# Design review: a minibinder against an Actinomycetota Nudix protein

The binder covers a surface of strands and loops on a Nudix hydrolase domain-containing protein from Actinomycetota. Aromatic and aliphatic side chains lie there among acidic residues and accessible backbone groups.

Target sequence, possibly one domain of the protein: MTLPRISVSVKAAILHDDQVLLLSYDDHSGFHYNLPGGKAQEGENLRAAVHRKVAQETGLAVAADRLLLVTEYVPAAWNNEFGTVHKTQFTFLARPLGNTTTPRFQDPPDPIQVGFEWTPVDRLTEVYLLPRIGEPLVAALHGRLRDPFIDRW

Starting binder, 72 residues: MSEQERRKREHEKRLAEVRAQSRRLDRLVVEAQFRARKDPSPRNQEVYEFLRKEKRVLWYYLFKLEQEEFPN

The two are predicted to dock like this:
């Protein structure tokens, strides 16, 4: 391996009725939430990746809107607590396109996922998000985040 | 309405009811998690672990319910 690779991922803050869709998980880190999303593919622009991953993980069709924040995970800085892959994660605002806002589990299911929740924006700091972006996410949704680069996990 | 339409409506109603149960359980899990982090006593840990298990059981049931297929 002559060049290390940085994984690029996208996440969607799907906003509907002042609520954001979260996925809930239960693994070695305990019960926690994350936004829907995942790895972008080579040759795929990031907004297309948002549409694809949201459809896969929730069954919802969404339009990706503005960028909210960027998160970086450097494994060595965290003693590999969240894995060995260096990650850069782009979080977009997204809005539902279809006639439903009821998510569905993917098939095959993620073995660590235990649910979905439409969480009010002002309660995003009251749940355990991984990465821990609750405060900057709320600030970004309100248009108050001055520096969107979050170099912590 | 047709028998298939009636079965589909009953299934959708059941899904909505279980999803509502799941949302209520989520709030209980979150509250228990917060308490156990603030005060990591054996009792708070036991409540949290109990609710995690209940959530996983409910998830499994909801997942199976979602996978039921209907021809229309």
């Amino acid at each position: 391996m002559t060049l290390p690779r940085i994984s690029v991922s996208v996440k969607a803050a799907i906003l509907h009725d002042d609520q954001v869709l979260l996925l809930s998980y239960d693994d070695h880190s305990g019960f926690h939430y994350n936004l829907p999303g995942g790895k972008a593919q080579e040759g795929e622009n990031l907004r297309a990746a948002v549409h694809r991953k949201v459809a896969q993980e929730t069954g919802l069709a969404v339009a990706a809107d503005r960028l909210l924040l960027v998160t970086e995970y450097v494994p060595a800085a965290w003693n590999n607590e969240f894995g060995t892959v260096h990650k850069t994660q782009f979080t977009f605002l997204a809005r539902p396109l279809g006639n439903t806002t009821t998510p569905r589990f993917q098939d095959p299911p993620d073995p660590i996922q235990v649910g979905f929740e439409w969480t009010p924006v002002d309660r995003l700091t009251e749940v355990y998000l991984l990465p821990r972006i609750g405060e900057p996410l709320v600030a970004a949704l309100h248009g108050r985040l001055r520096d969107p680069f979050i170099d912590r996990w | 309405m047709s028998e298939q339409e009636r079965r589909k409506r009953e299934h959708e109603k059941r899904l909505a009811e279980v999803r509502a149960q799941s949302r209520r359980l989520d709030r209980l899990v979150v509250e228990a998690q917060f308490r156990a982090r603030k005060d990591p006593s054996p009792r708070n840990q036991e409540v949290y672990e109990f609710l995690r298990k209940e959530k996983r059981v409910l998830w499994y049931y909801l997942f199976k319910l979602e996978q039921e297929e209907f021809p229309n």

The binder's first helix runs past target F31, Y33 and Y128. Its second also meets F31, then target D26, V114 and the loop carrying F105 and P109. Every structure here, and every gain or loss, is computed rather than measured. Edits always refer to binder residues, and the starting design is the first lead.

## Trial 1: R52E

R52E is predicted to bind far worse. In the second helix, R52 forms a salt bridge with target D26, hydrogen-bonds to the backbone of D27 and rests against G30. Glutamate brings negative charge to this acidic spot, which probably explains why the variant has no reliable pose.

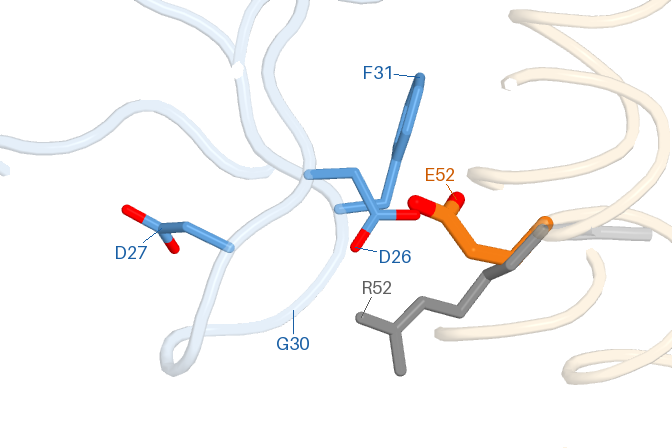
R52E overlaid on the lead's pose near target D26, D27 and G30, with the old side chain gray, the new one orange and target residues blue. Here and below, any dashes link polar atoms that lie close in one sampled model; a bond that most other predictions lack is treated as absent in the text.

## Trial 2: Y48I/W59G/L62A

Y48I/W59G/L62A ranks far lower, and its placement is uncertain. Binder Y48 packs against target F31 and bonds to its backbone, W59 spans F105, Q113 and V114, and L62 also meets F105. The edits strip much nonpolar surface from the second helix, and glycine may destabilize it, but their effects cannot be separated.

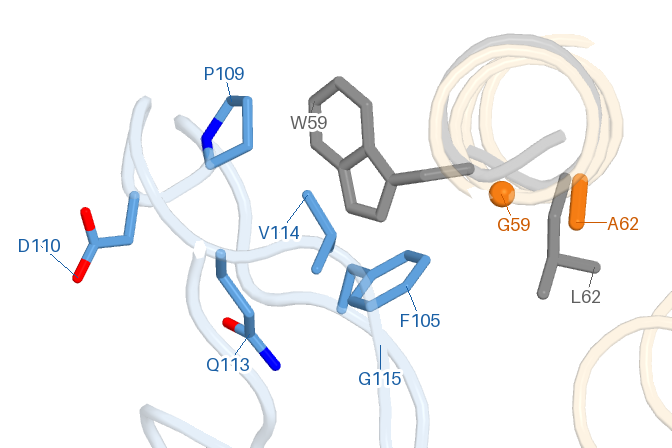
W59G and L62A overlaid on the lead's pose near target F105, Q113 and V114.

## Trial 3: D26F

D26F is expected to hurt badly. Binder D26, in the first helix, sits close to the like charge of target E117. Phenylalanine removes that pairing, yet no dependable binding mode emerges. The ring may be too bulky or too nonpolar for this site.

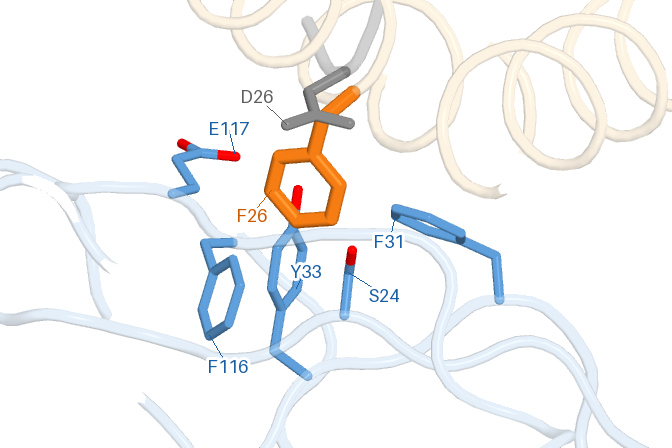
D26F overlaid on the lead's pose near target S24, F31 and E117.

## Trial 4: D26I/Q33M/K55D

D26I/Q33M/K55D is a far poorer predicted binder, with no settled pose. Isoleucine removes the charge near target E117, methionine cannot keep Q33's hydrogen bond to the target F31 backbone, and aspartate lacks the reach of K55, which packs against target V114 and bonds to its backbone. Any of these could contribute.

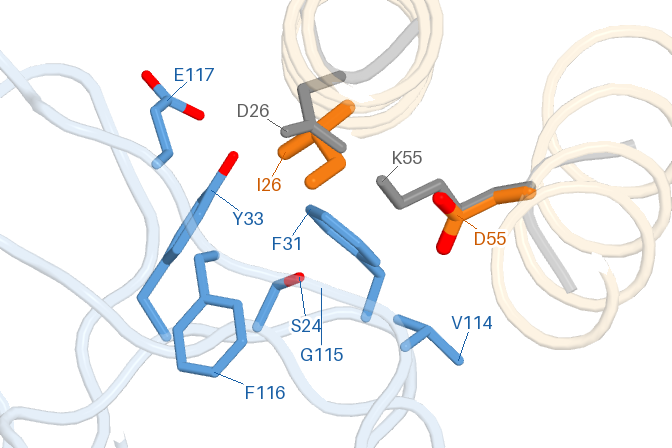
D26I and K55D overlaid on the lead's pose near target V114 and E117.

## Trial 5: K55I

K55I is predicted to weaken binding sharply, leaving the complex ill-defined. Isoleucine is nonpolar like target V114, but it cannot make lysine's hydrogen bond and branches right beside the helix backbone. Its shape may fit poorly where a flexible chain lay.

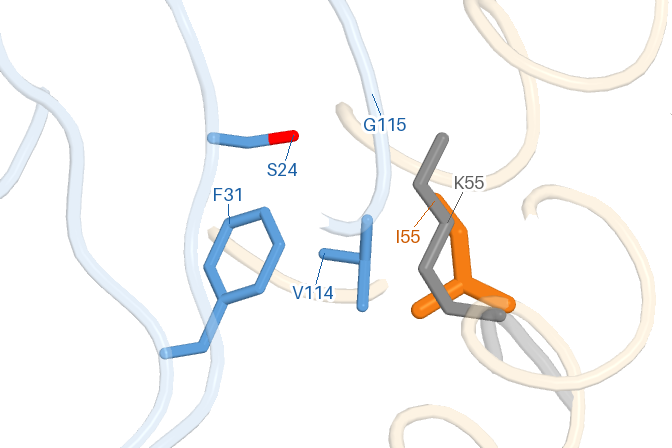
K55I overlaid on the lead's pose near target F31 and V114.

## Trial 6: R37L

R37L is predicted to bind better and becomes the current lead. In the first helix, R37 lies against target Y128, whereas leucine makes no persistent target contact. Elsewhere, binder W59 gains packing against target P109. The binder may seat differently without the long, charged arginine, but the local contacts do not explain the gain.

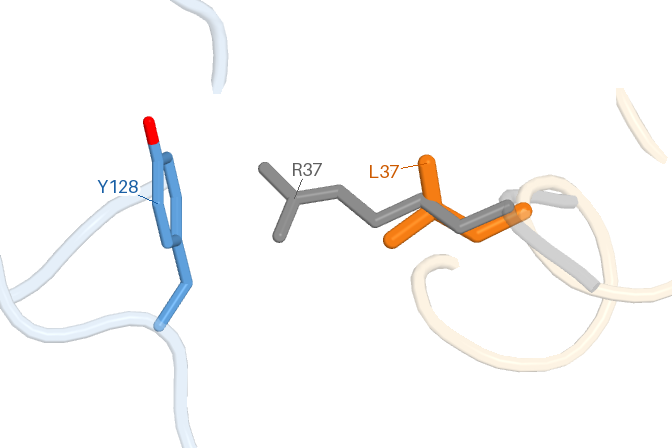
R37L beside target Y128.

## Trial 7: F34H

F34H ranks lower than the current lead. Binder F34, in the first helix, packs against target E126 and V127, and histidine holds neither contact steadily. Its smaller, more polar ring seems a poor substitute for phenylalanine's broad nonpolar face.

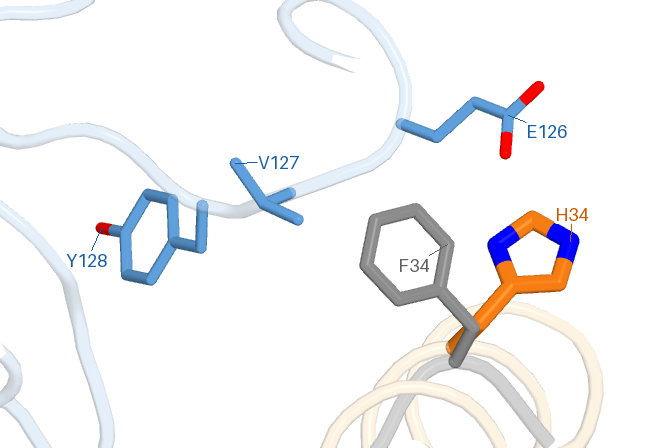
F34H beside target E126, V127 and Y128.

## Trial 8: F34M

F34M is expected to hurt. Methionine keeps the position nonpolar but only grazes target E126, V127 and Y128. A flexible chain apparently covers this patch less well than a rigid ring.

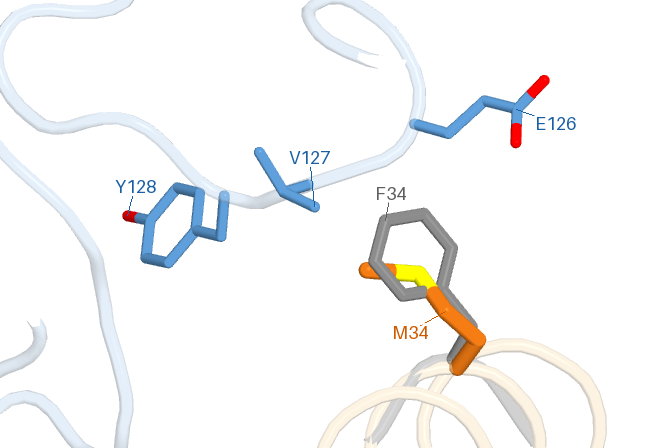
F34M with target E126, V127 and Y128.

## Trial 9: R56M

With R56M, the design is predicted to bind much worse and cannot be placed reliably. Binder R56, in the second helix, hydrogen-bonds to the backbone of target D26. Methionine keeps much of the length but has neither a donor nor a positive charge, both likely useful beside an aspartate.

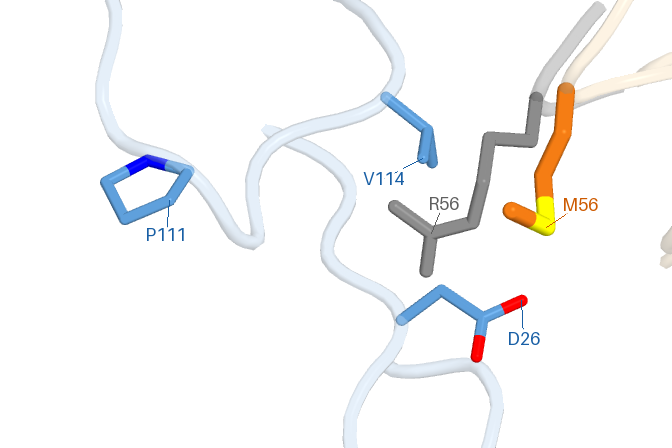
R56M overlaid on the lead's pose near target D26, P111 and V114.

## Trial 10: R19L/R52W/L62V

R19L/R52W/L62V ranks far lower and yields no trustworthy pose. Leucine replaces an arginine that touches target T102 near the like-charged R104, tryptophan cannot keep R52's salt bridge to target D26, and valine shortens the side chain facing target F105. Losing the bridge is a plausible cause, given trial 1, but is not isolated here.

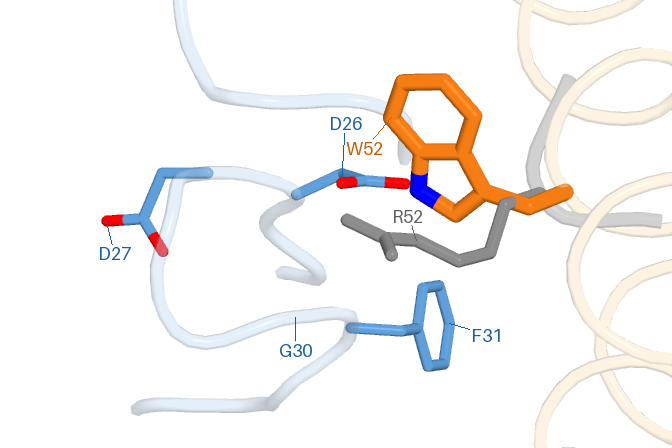
R52W overlaid on the lead's pose near target D26, D27 and G30.

## Trial 11: K55F

K55F is a much poorer predicted binder, without a well-defined pose. In the current lead, K55 packs against target V114 but no longer bonds to its backbone. With both phenylalanine and isoleucine faring badly, nonpolar character alone appears insufficient, and shape probably matters.

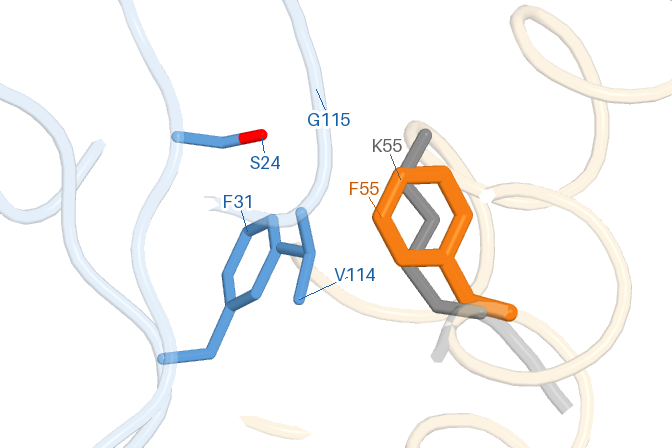
K55F overlaid on the lead's pose near target F31 and V114.

## Trial 12: F34I

F34I is predicted to weaken binding. Isoleucine only brushes target E126 and loses V127. Like histidine and methionine, it gives up phenylalanine's packing, which suggests that this patch suits a large, flat, nonpolar side chain.

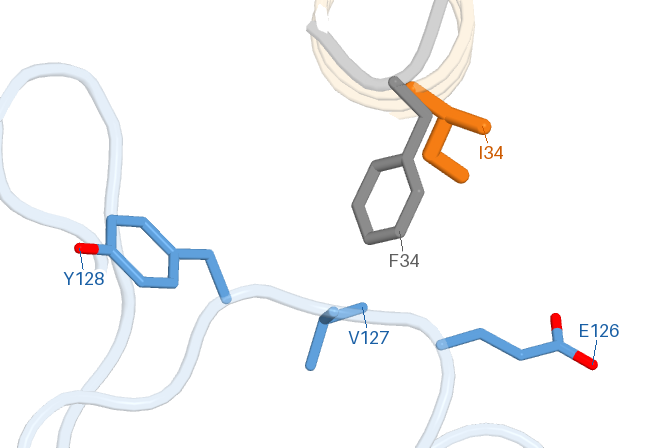
F34I next to target E126, V127 and Y128.

## Trial 13: R56E

R56E is expected to hurt severely, and the binder's position becomes uncertain. Glutamate cannot donate arginine's hydrogen bond to the target D26 backbone and may repel that residue's side chain. Since neutral methionine also ranks far lower, the missing donor or positive charge is the likelier common cause.

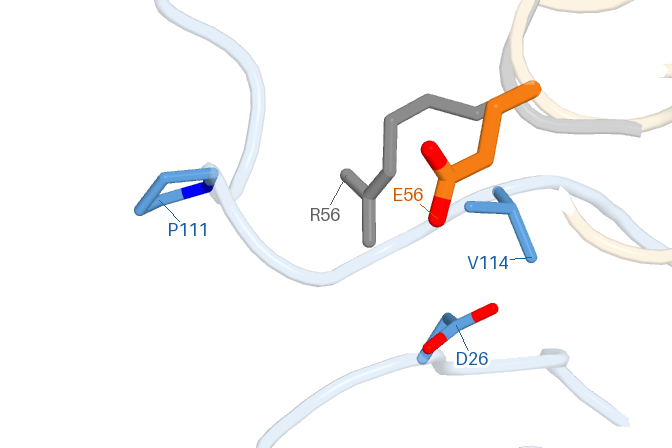
R56E overlaid on the lead's pose near target D26, P111 and V114.

## Trial 14: R52H/L62Y/E66Q

R52H/L62Y/E66Q is predicted to bind far worse, with no convincing pose. Histidine is shorter than R52 and mostly neutral, so it is a poor partner for target D26. Tyrosine adds bulk beside target F105, and glutamine removes the charge of E66, which packs and hydrogen-bonds at target R104 and F105. No single edit can be blamed.

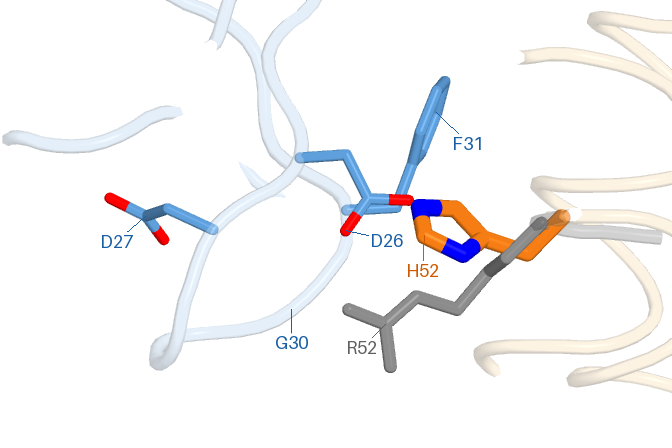
R52H overlaid on the lead's pose near target D26, D27 and G30.

## Trial 15: Q33M

Q33M ranks far lower, and no reliable complex is predicted. The binder's glutamine hydrogen-bonds to the target F31 backbone, which methionine cannot do in the same way despite its similar length. That bond probably helps anchor the first helix, and its loss could suffice to explain trial 4.

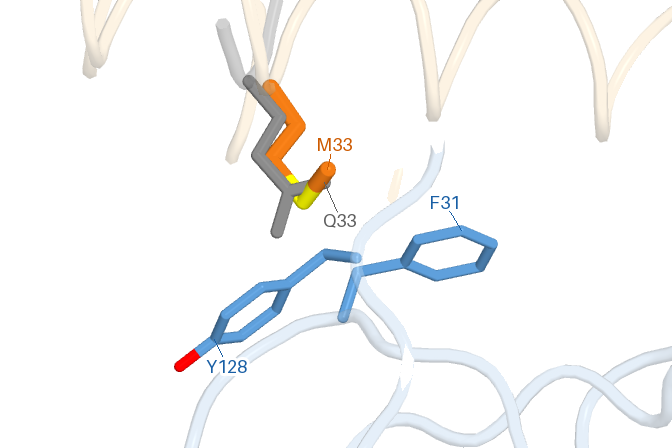
Q33M near target F31 and Y128.

## Trial 16: V29I

V29I is predicted to strengthen binding and is carried forward alongside R37L. Both valine and isoleucine pack against target F31 from the first helix, and binder R52 now also packs against target D26. The extra carbon plausibly makes a snugger fit with the aromatic ring.

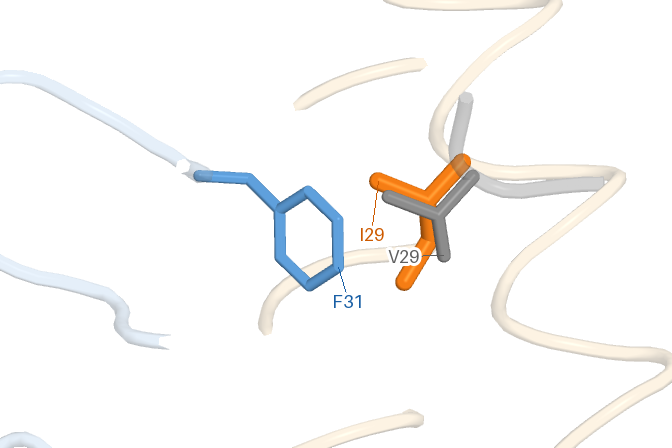
V29I against target F31.

## Trial 17: D26Q/K55L/R56K

D26Q/K55L/R56K is a better predicted binder, and all three edits join the current lead. Binder Q26 sheds the negative charge near target E117, hydrogen-bonds to S24 and the F116 backbone, and packs against F31. Binder L55 keeps the contact with target V114 and adds F31, perhaps because leucine fits where isoleucine and phenylalanine do not.

Binder K56 trades arginine's backbone bonds to target D26 and P111, and its V114 contact, for packing and a salt bridge with D26. Binder R52 gains target F31 but loses its bond to the D27 backbone. The credit belongs to the combination.

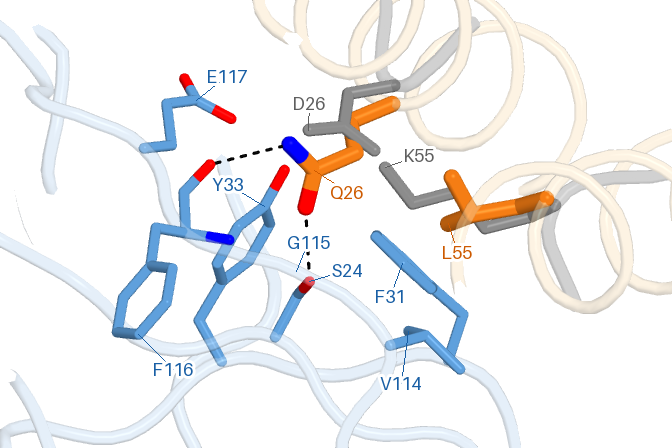
D26Q and K55L among target S24, F31, V114, F116 and E117.

## Trial 18: I29A

I29A is expected to hurt greatly and leaves the pose unresolved. Alanine is probably too short to reach target F31 as isoleucine does. The order of isoleucine, valine, then alanine suggests that filling this space matters.

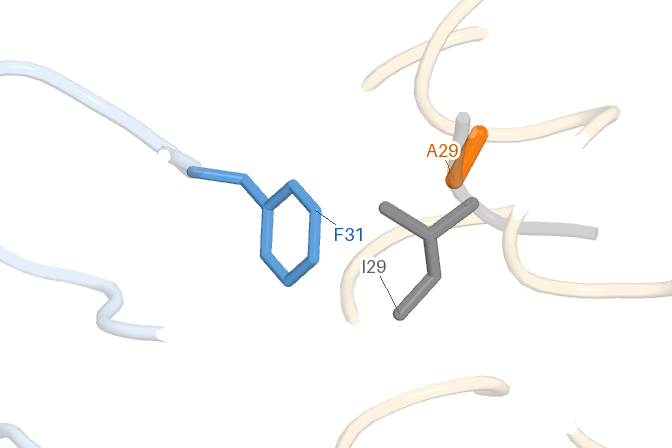
I29A beside target F31.

## Trial 19: R19K/Q26N/Q67R

R19K/Q26N/Q67R ranks far lower. Binder K19 has only a faint contact with target T102, and N26, one carbon shorter than glutamine, loses the hydrogen bonds to target S24 and F116 and the packing on F31. Binder V30 also loses target V127, and E66 loses its backbone bond to target R104.

Binder R67 gains a salt bridge to target D107, which glutamine only skims, but this evidently does not offset the losses. The individual effects remain unknown.

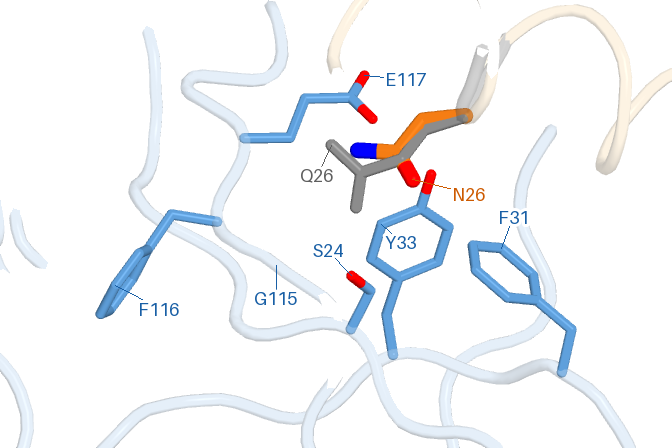
Q26N near target S24, F31, F116 and E117.

## The final design

The best design is the lead from trial 17, carrying D26Q/V29I/R37L/K55L/R56K. It is predicted to bind far better than the start, with a confidently modelled interface.

Final sequence: MSEQERRKREHEKRLAEVRAQSRRLQRLIVEAQFRALKDPSPRNQEVYEFLRKELKVLWYYLFKLEQEEFPN

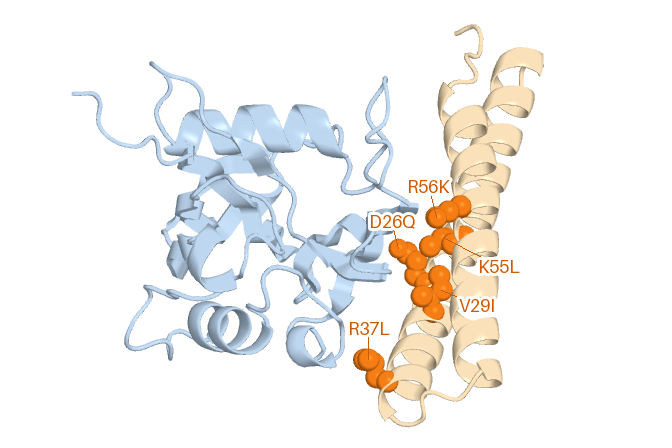
The final complex, with the target pale blue, the binder pale orange and side chains that differ from the start as orange spheres.

## What this target wants from a binder

The predictions favor surrounding target F31 from both helices. Binder I29, Y48 and L55 pack against it, while Q33 and Y48 bond to its backbone. Position 26 suits glutamine, a neutral polar residue long enough to reach target S24 and F116, although Q26 and L55 are supported only as part of a combination.

Beside target D26, the predictions favor positive charge, with arginine at binder position 52 and lysine or arginine at 56. Binder position 34 does best with phenylalanine against target E126 and V127. Binder W59, L62, F63 and E66 cover the target's F105 loop and are worth retaining, though none is tested alone. Leucine is preferred to arginine at 37, without a clear contact to explain it.

The predictions argue against acidic residues at binder positions 52 and 56, methionine at 33 or 56, a small side chain at 29, and phenylalanine at 26. At 55, both phenylalanine and isoleucine are disfavored, so added nonpolar surface appears useful only where its shape fits and the key polar contacts remain.